Interviewer: The target is the DUF1330 domain-containing protein from Actibacterium mucosum.

Target sequence: MFEFAVGKAVEGKEEQLFGQYFPQVGPIVGSHGGRPVGGFQVLSYPAGSAEVAFGALFLWPSRAAYDALHADEAFKAVVPLRDEAMSVLNSGNFFDTGAGAEVTLDPAQTYAIVMADHPIEGALLALPAATDTQGRDFAGKTLSILPAETAPECDTRFEIRMNPPA

Starting minibinder: MIDAYVTVRKKEDDDDPDDDRYVFDITVVDDDGNEITATRTVPAKDFVSKEQVYMYIFFLTMEIAPEFPGKPQNIHKDLSGLPPDL

The predicted pose of the binder on its target:
Amino acid sequence: MFEFAVGKAVEGKEEQLFGQYFPQVGPIVGSHGGRPVGGFQVLSYPAGSAEVAFGALFLWPSRAAYDALHADEAFKAVVPLRDEAMSVLNSGNFFDTGAGAEVTLDPAQTYAIVMADHPIEGALLALPAATDTQGRDFAGKTLSILPAETAPECDTRFEIRMNPPA
Amino acid sequence: MIDAYVTVRKKEDDDDPDDDRYVFDITVVDDDGNEITATRTVPAKDFVSKEQVYMYIFFLTMEIAPEFPGKPQNIHKDLSGLPPDL
């Protein structure tokens, strides 16, 4: 089960979010079986949507593993550190396994993420929405990833630059 | 109390600056003084901001978490090896 998450730090709290919260929560997420598929910078985001600056795709063994993370007292203890330092958080957007799920995206390359009712032609990765998606913005949508230069212009497009893989 | 120590240093390539690398070291020390170290070497050109370095550390700690003796509660960072303007 994939999770798509995007967000933005509060101005002036980037060190708190990236330097304090993320290194503490990383091992907690990993202890519940969460794995990073890839992180990215957001170069542009859908028109009319909240501004976001970064994001990631995660892989979870199950919805129950994701829920167990959120019930973990160690996770709950660090959540206030995040909530103080993030102005936007859009997470819990679940997607099922689809075409190209084993594709490796090149670091430092620019891609588009397009949310549409069907896979986008030429997609390197296409993931249908899971039925229990928390976010309403992507309900019933397929997440497609493709080279930014070949992606259609549309109102559901993120343009991203991939981070180096861990 | 479990401590994690994260260091990042730049390894310059003798022939080509485009082949410079960052070396990430993460050492986790348990309550008994046992240490587990993970090291990653990545092209420095793949990082254009300090935020990407922090995101890499986040993902690395998540990936290697099953090897840890527990959940680190104190994270000590030495990022002095990064360019000052990253």
């Amino acid at each position: 089960m994939f999770e798509f998450a995007v967000g933005k730090a509060v101005e002036g709290k980037e060190e708190q979010l990236f330097g304090q919260y993320f290194p503490q929560v990383g091992p907690i997420v990993g202890s519940h079986g969460g794995r990073p598929v890839g992180g990215f910078q957001v170069l542009s985001y859908p028109a009319g949507s909240a501004e976001v600056a970064f994001g990631a795709l995660f892989l979870w063994p199950s919805r129950a593993a994701y829920d167990a993370l959120h019930a973990d007292e160690a996770f709950k203890a660090v959540v206030p550190l995040r909530d103080e330092a993030m102005s936007v958080l859009n997470s819990g957007n679940f997607f099922d396994t689809g075409a190209g799920a084993e594709v490796t995206l090149d670091p430092a390359q620019t891609y588009a993420i397009v949310m549409a009712d069907h896979p986008i032609e030429g997609a390197l990765l296409a993931l249908p929405a899971a039925t229990d998606t928390q976010g309403r913005d992507f309900a019933g949508k397929t997440l497609s990833i493709l080279p930014a230069e070949t992606a259609p212009e549309c109102d559901t497009r993120f343009e991203i630059r991939m981070n180096p893989p861990a | 109390m479990i401590d994690a120590y994260v260091t990042v240093r730049k390894k310059e390539d003798d022939d080509d600056p485009d082949d410079d690398r960052y070396v990430f070291d993460i050492t986790v020390v348990d309550d008994d003084g046992n240490e587990i170290t993970a090291t990653r070497t990545v092209p420095a050109k793949d990082f254009v901001s300090k935020e990407q370095v922090y995101m890499y550390i986040f993902f690395l700690t998540m990936e290697i978490a099953p090897e840890f003796p527990g959940k680190p509660q104190n994270i000590h960072k030495d990022l002095s090896g990064l360019p000052p303007d990253l």

Designer: Every structure and binding effect described here is a computational prediction, not a measurement.

Interviewer: In round one, how does the binder with F59Y and M62P rank against the starting template?

Designer: Far below it in predicted binding. Both helix residues originally touch the target's Pro36 and Phe58, and the variant cannot be placed reliably. Proline may disrupt the helix, but the substitutions aren't tested separately here.

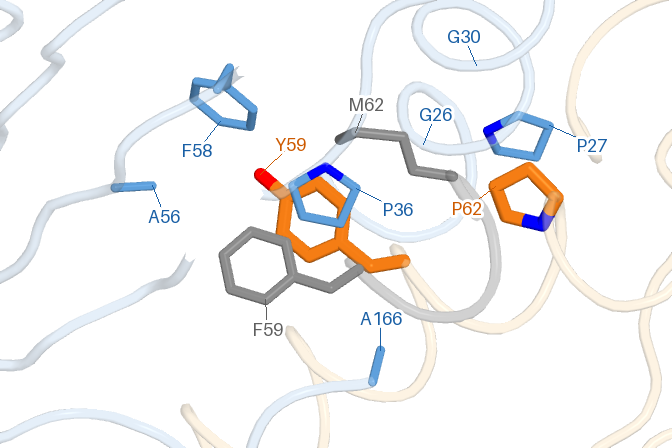
F59Y and M62P overlaid on the earlier pose near target Pro36 and Phe58, with old side chains gray, new ones orange and target residues blue. These views use one predicted model apiece and draw its polar contacts as dashes; the text follows the consensus of the predictions, so the two can differ.

Interviewer: Does Y54K strengthen binding?

Designer: No, predicted binding gets much weaker, with no dependable pose. The binder's Tyr54 hydrogen-bonds to target Glu15 and lies against Phe18 and Gly19. This template seems to need those contacts.

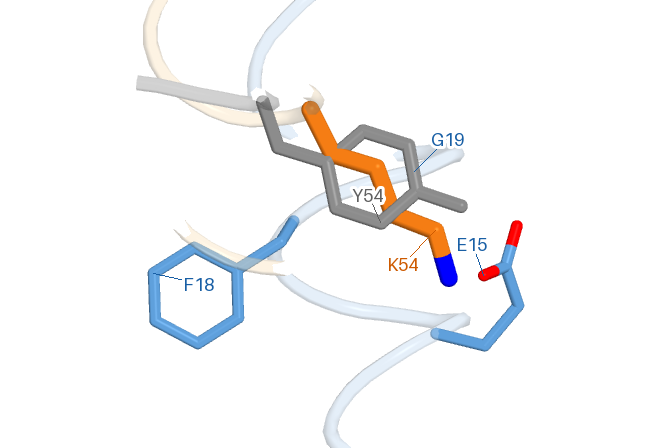
Y54K overlaid on the earlier pose beside target Glu15, Phe18 and Gly19.

Interviewer: What do Q52L and F58Y do to affinity?

Designer: Computed affinity drops sharply, and the pose is uncertain. Leucine cannot reproduce Gln52's hydrogen bonds to target Gln41 and Asn163, while tyrosine brings a hydroxyl toward the target's nonpolar Phe22 and Val25. Either could be responsible.

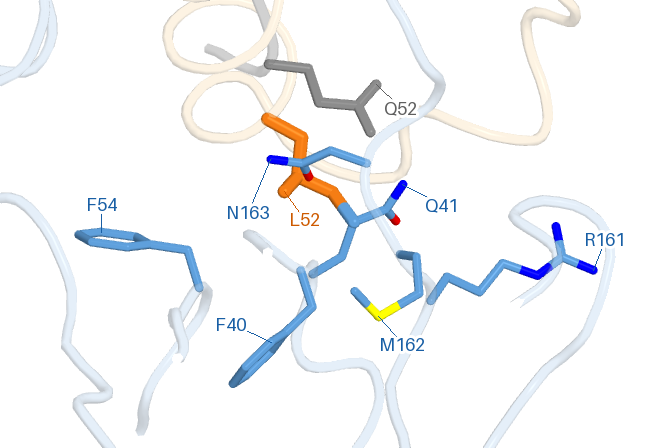
Q52L near target Gln41 and Asn163.

Interviewer: Suppose F59Y and K71W are present. Is it a poorer binder?

Designer: Yes, it is predicted to be poorer. Tyr59 gives up phenylalanine's seat around target Pro36 and only grazes Gly39 and the target's tail. Trp71 trades a salt bridge with target Asp72 for contact with Pro27. The binder's Tyr54 also loses its hydrogen bond.

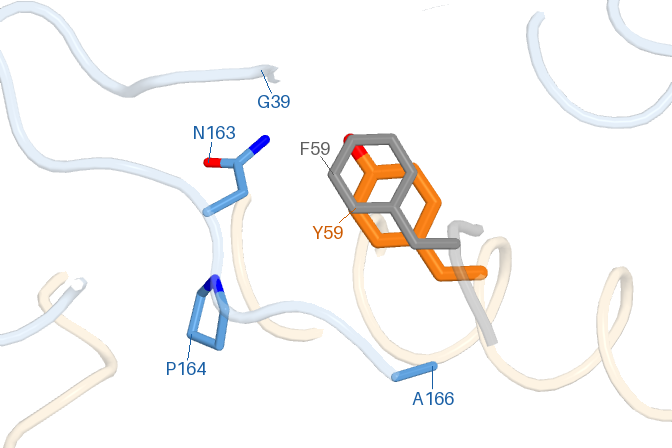
F59Y near target Gly39, Asn163, Pro164 and Ala166, with the old binder overlaid on the new pose.

Interviewer: Is binding worse after D46L and S80E?

Designer: No, it is predicted to improve, so this becomes the template. Loop residue 46 still touches target Pro107 and Pro164, whose nonpolar rings plausibly suit leucine better than aspartate. Position 80 stays off the interface, though I can't exclude a contribution from it.

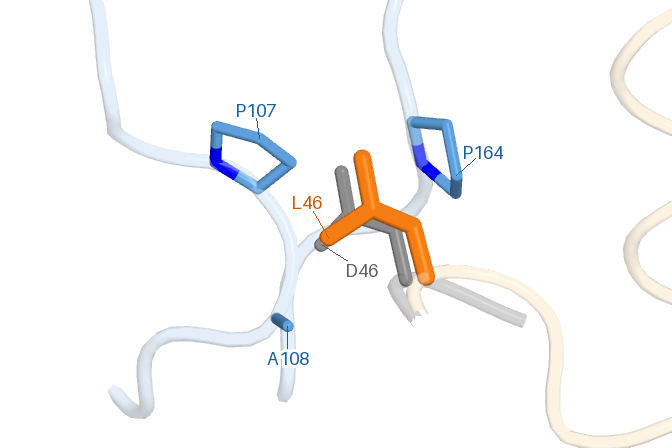
D46L beside target Pro107, Ala108 and Pro164.

Interviewer: Where does a variant with Q52M, K71R and P72T rank?

Designer: Far below the template in the predictions. Met52 touches target Asn163 but lacks glutamine's hydrogen bond to it. The binder's loop also lets go, losing Lys71's salt bridge to target Asp72 and Pro72's contact with target Pro27.

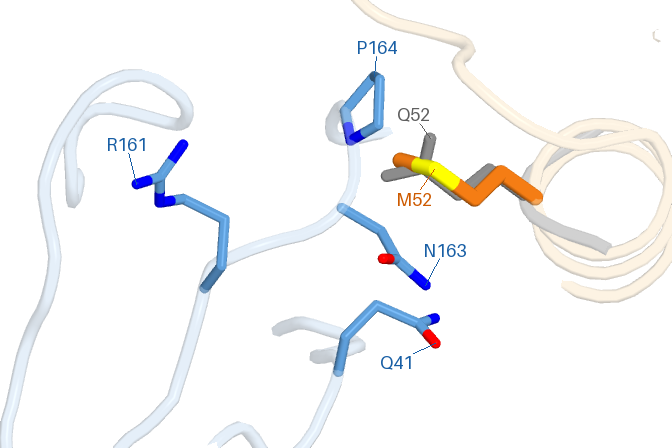
Q52M near target Gln41 and Asn163.

Interviewer: Does K77F make binding stronger?

Designer: Yes, in the model, and it is carried forward. Lys77, on a binder strand, hydrogen-bonds to the backbone of target Gly19. Phenylalanine instead covers Glu15, Phe18 and Gly19, suggesting that this helix surface welcomes a broad ring. The binder also repositions, with Tyr54 losing its hydrogen bond to target Glu15 and Gln52 its bond to Asn163.

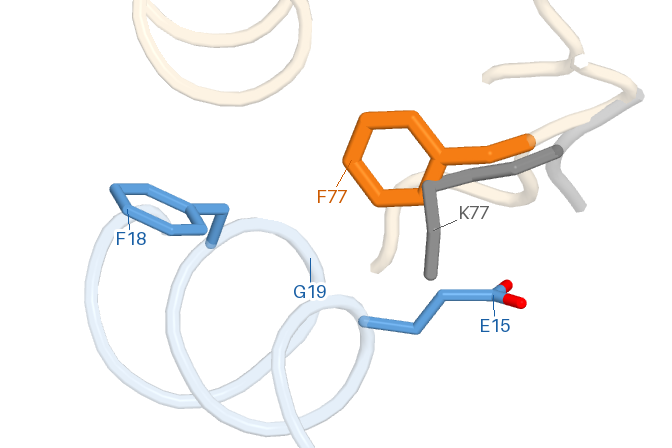
K77F beside target Glu15, Phe18 and Gly19, with the old binder overlaid on the new pose.

Interviewer: How does Q52H affect affinity?

Designer: It has no discernible predicted effect, so the template stands. Gln52 now merely touches target Gln41, whereas His52 makes hydrogen bonds with Gln41, Asn163 and the Met162 backbone. These extra bonds may only repay the cost of displacing water.

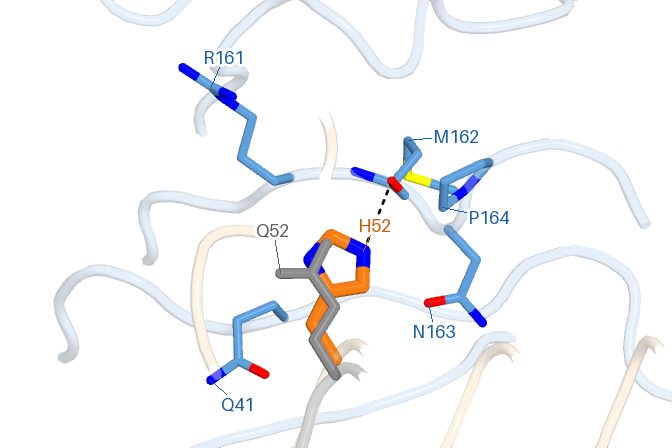
Q52H among target Gln41, Met162 and Asn163.

Interviewer: With Q52H, Y54R and P72L, would it become a poorer binder?

Designer: No, it is expected to be about as good. His52 again bonds to target Met162 and Asn163. Arg54 keeps tyrosine's contacts with target Glu14 and Phe18 but not Glu15, and Leu72 rests on Pro23, which proline only brushes. The template is unchanged.

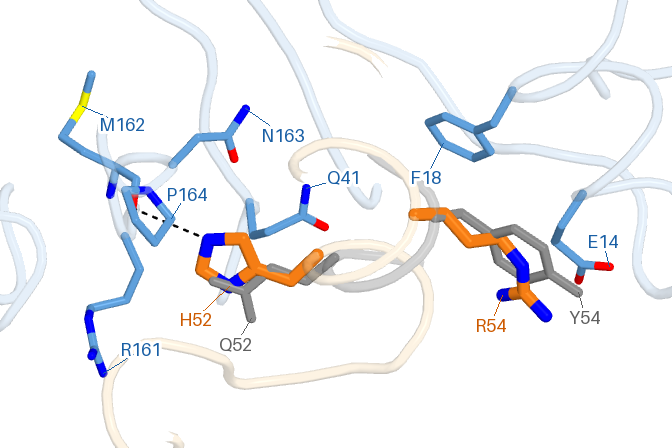
Q52H and Y54R near target Glu14, Phe18, Gln41 and Asn163.

Interviewer: Does it bind worse with F59Y alone?

Designer: No, predicted binding is about the same, and the template keeps phenylalanine. Either ring touches target Pro36, the only steady partner of position 59 in this pose, so there seems to be room for the hydroxyl.

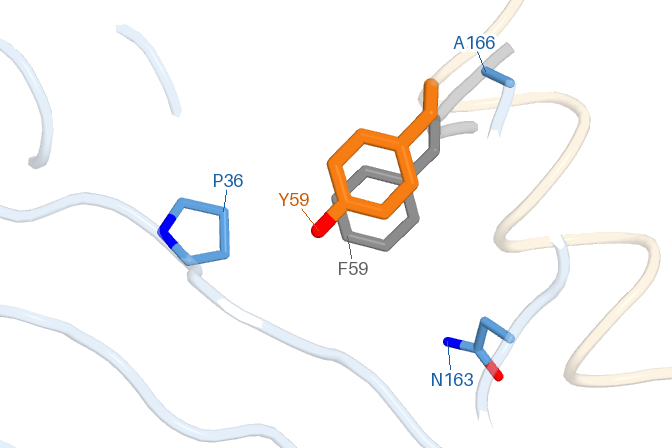
F59Y near target Pro36, Asn163 and Ala166.

Interviewer: How should E51L, Q52H and Y54K together be ranked?

Designer: Above the template in predicted binding, so all three are adopted. Glu51 only skims target Phe18, Ala53 and Phe54, while leucine nestles against them and reaches Glu14 and Gln41. His52 forms its hydrogen bonds, and Lys54 exchanges tyrosine's contact with Phe18 for a salt bridge to Glu14.

Filling that hydrophobic patch is an appealing explanation, but Leu51 is never tested alone. Y54K by itself is very damaging in round two, so its effect evidently depends on its surroundings, perhaps including Phe77.

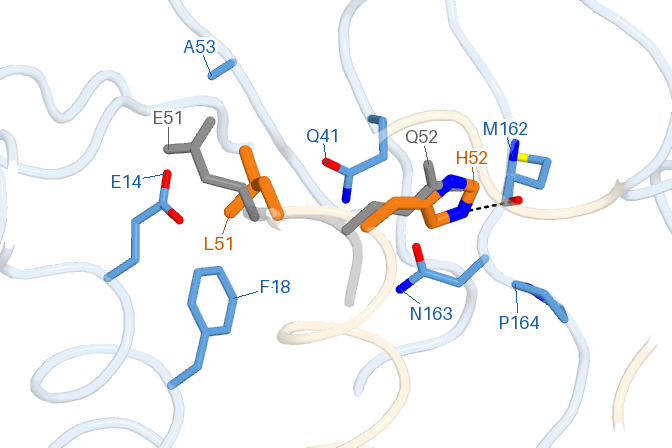
E51L and Q52H near target Phe18, Gln41, Ala53 and Asn163.

Interviewer: Do T27E, F59E and H76Y strengthen binding?

Designer: No, modelled binding stays about the same, and none is kept. Strand positions 27 and 76 have no lasting target contact before or after. Glu59 leaves target Pro36 and hydrogen-bonds to Asn163, suggesting that a ring is now dispensable there.

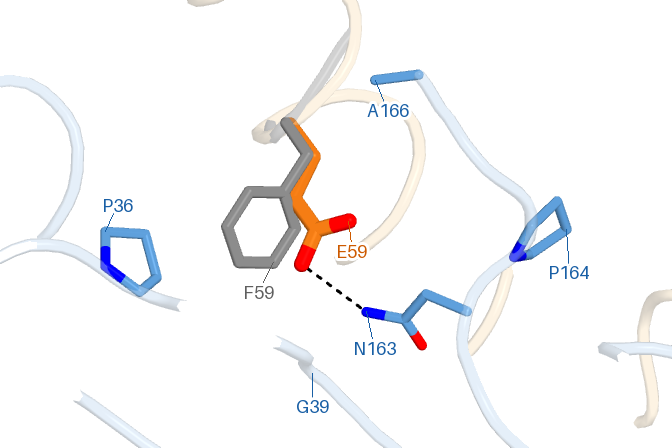
F59E near target Pro36 and Asn163.

Interviewer: What is the effect of I75M on affinity?

Designer: Predicted affinity decreases greatly. Like isoleucine, Met75 touches target Gly19 and Pro23 and keeps the backbone hydrogen bond to Gly19. The binder's Lys54 loses contact with target Glu15, but the contacts hardly explain so large a drop. Isoleucine's branched shape may steady the strand.

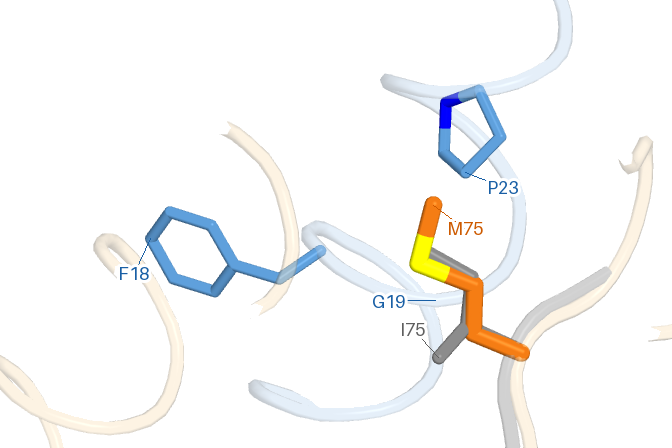
I75M beside target Phe18, Gly19 and Pro23.

Interviewer: Would F77L make it a poorer binder?

Designer: Yes, a far poorer one by prediction. Leucine fails to hold the ring's contacts with target Glu15, Phe18 and Gly19, and the binder's Lys54 loses its salt bridge. Being hydrophobic apparently isn't enough without phenylalanine's reach and flat face.

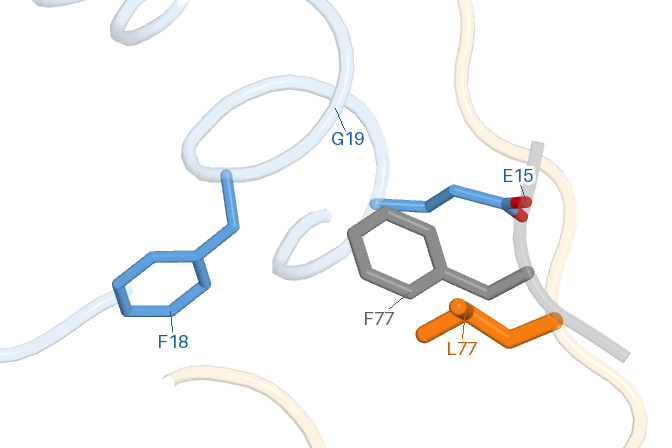
F77L near target Glu15, Phe18 and Gly19.

Interviewer: Is it a worse binder after I75R?

Designer: Yes, it is predicted to bind much worse. Arg75 touches target Glu15, abandoning Pro23 and the backbone bond to Gly19. As with methionine, a long, flexible side chain seems a poor replacement for compact isoleucine.

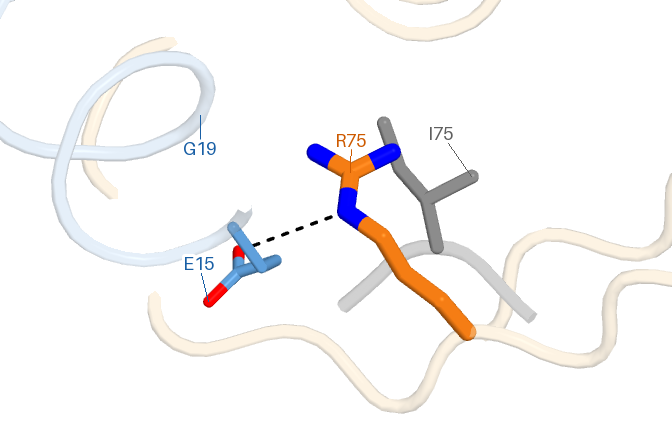
I75R near target Glu15 and Gly19, with the old binder overlaid on the new pose.

Interviewer: Where does Q73K rank?

Designer: Level with the template in predicted binding, so it isn't adopted. This loop residue hydrogen-bonds to target Gln24 through its backbone, which lysine preserves. Its added contact with Gln24 brings no evident gain.

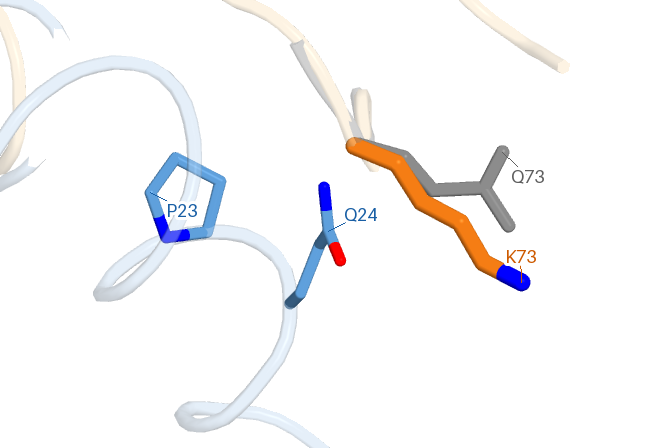
Q73K beside target Pro23 and Gln24.

Interviewer: Which design is best overall?

Designer: The round-eleven template, carrying D46L, E51L, Q52H, Y54K, K77F and S80E. It is predicted to bind far better than the starting design, with a confidently modelled interface.

Final sequence: MIDAYVTVRKKEDDDDPDDDRYVFDITVVDDDGNEITATRTVPAKLFVSKLHVKMYIFFLTMEIAPEFPGKPQNIHFDLEGLPPDL

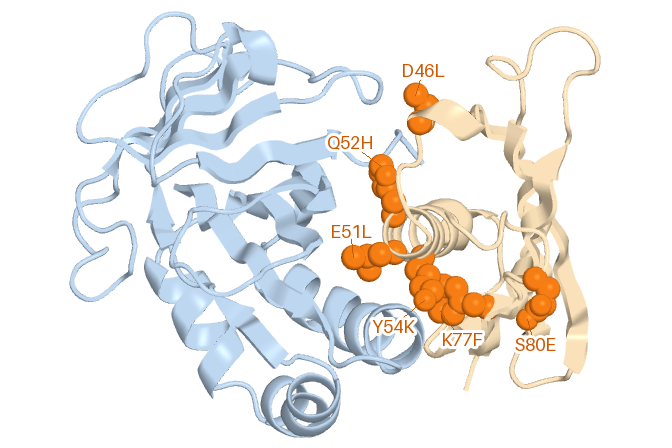
The final complex, with the target pale blue, the binder pale orange and side chains that differ from the start as orange spheres.

Interviewer: What does this target want from a binder?

Designer: The predictions favor close, nonpolar coverage of the target's helical surface from Glu15 to Pro23. The clearest evidence is for the binder's aromatic Phe77 over Phe18 and Gly19, and its branched Ile75 against Gly19 and Pro23, with Phe58 lying alongside on target Phe22.

With less certain individual credit, they favor Leu46 between target Pro107 and Pro164, Leu51 against target Phe18 and Phe54, and Lys54 paired with target Glu14. Position 52 appears to suit glutamine or histidine, which can hydrogen-bond near target Gln41 and Asn163. Positions 59 and 73 look tolerant in the later pose.

The predictions argue against leucine at 77, long flexible side chains at 75, and replacing Tyr54 with lysine without supporting changes nearby. Proline within the binding helix and nonpolar residues at 52 also look risky, though those appear only in combination with other substitutions.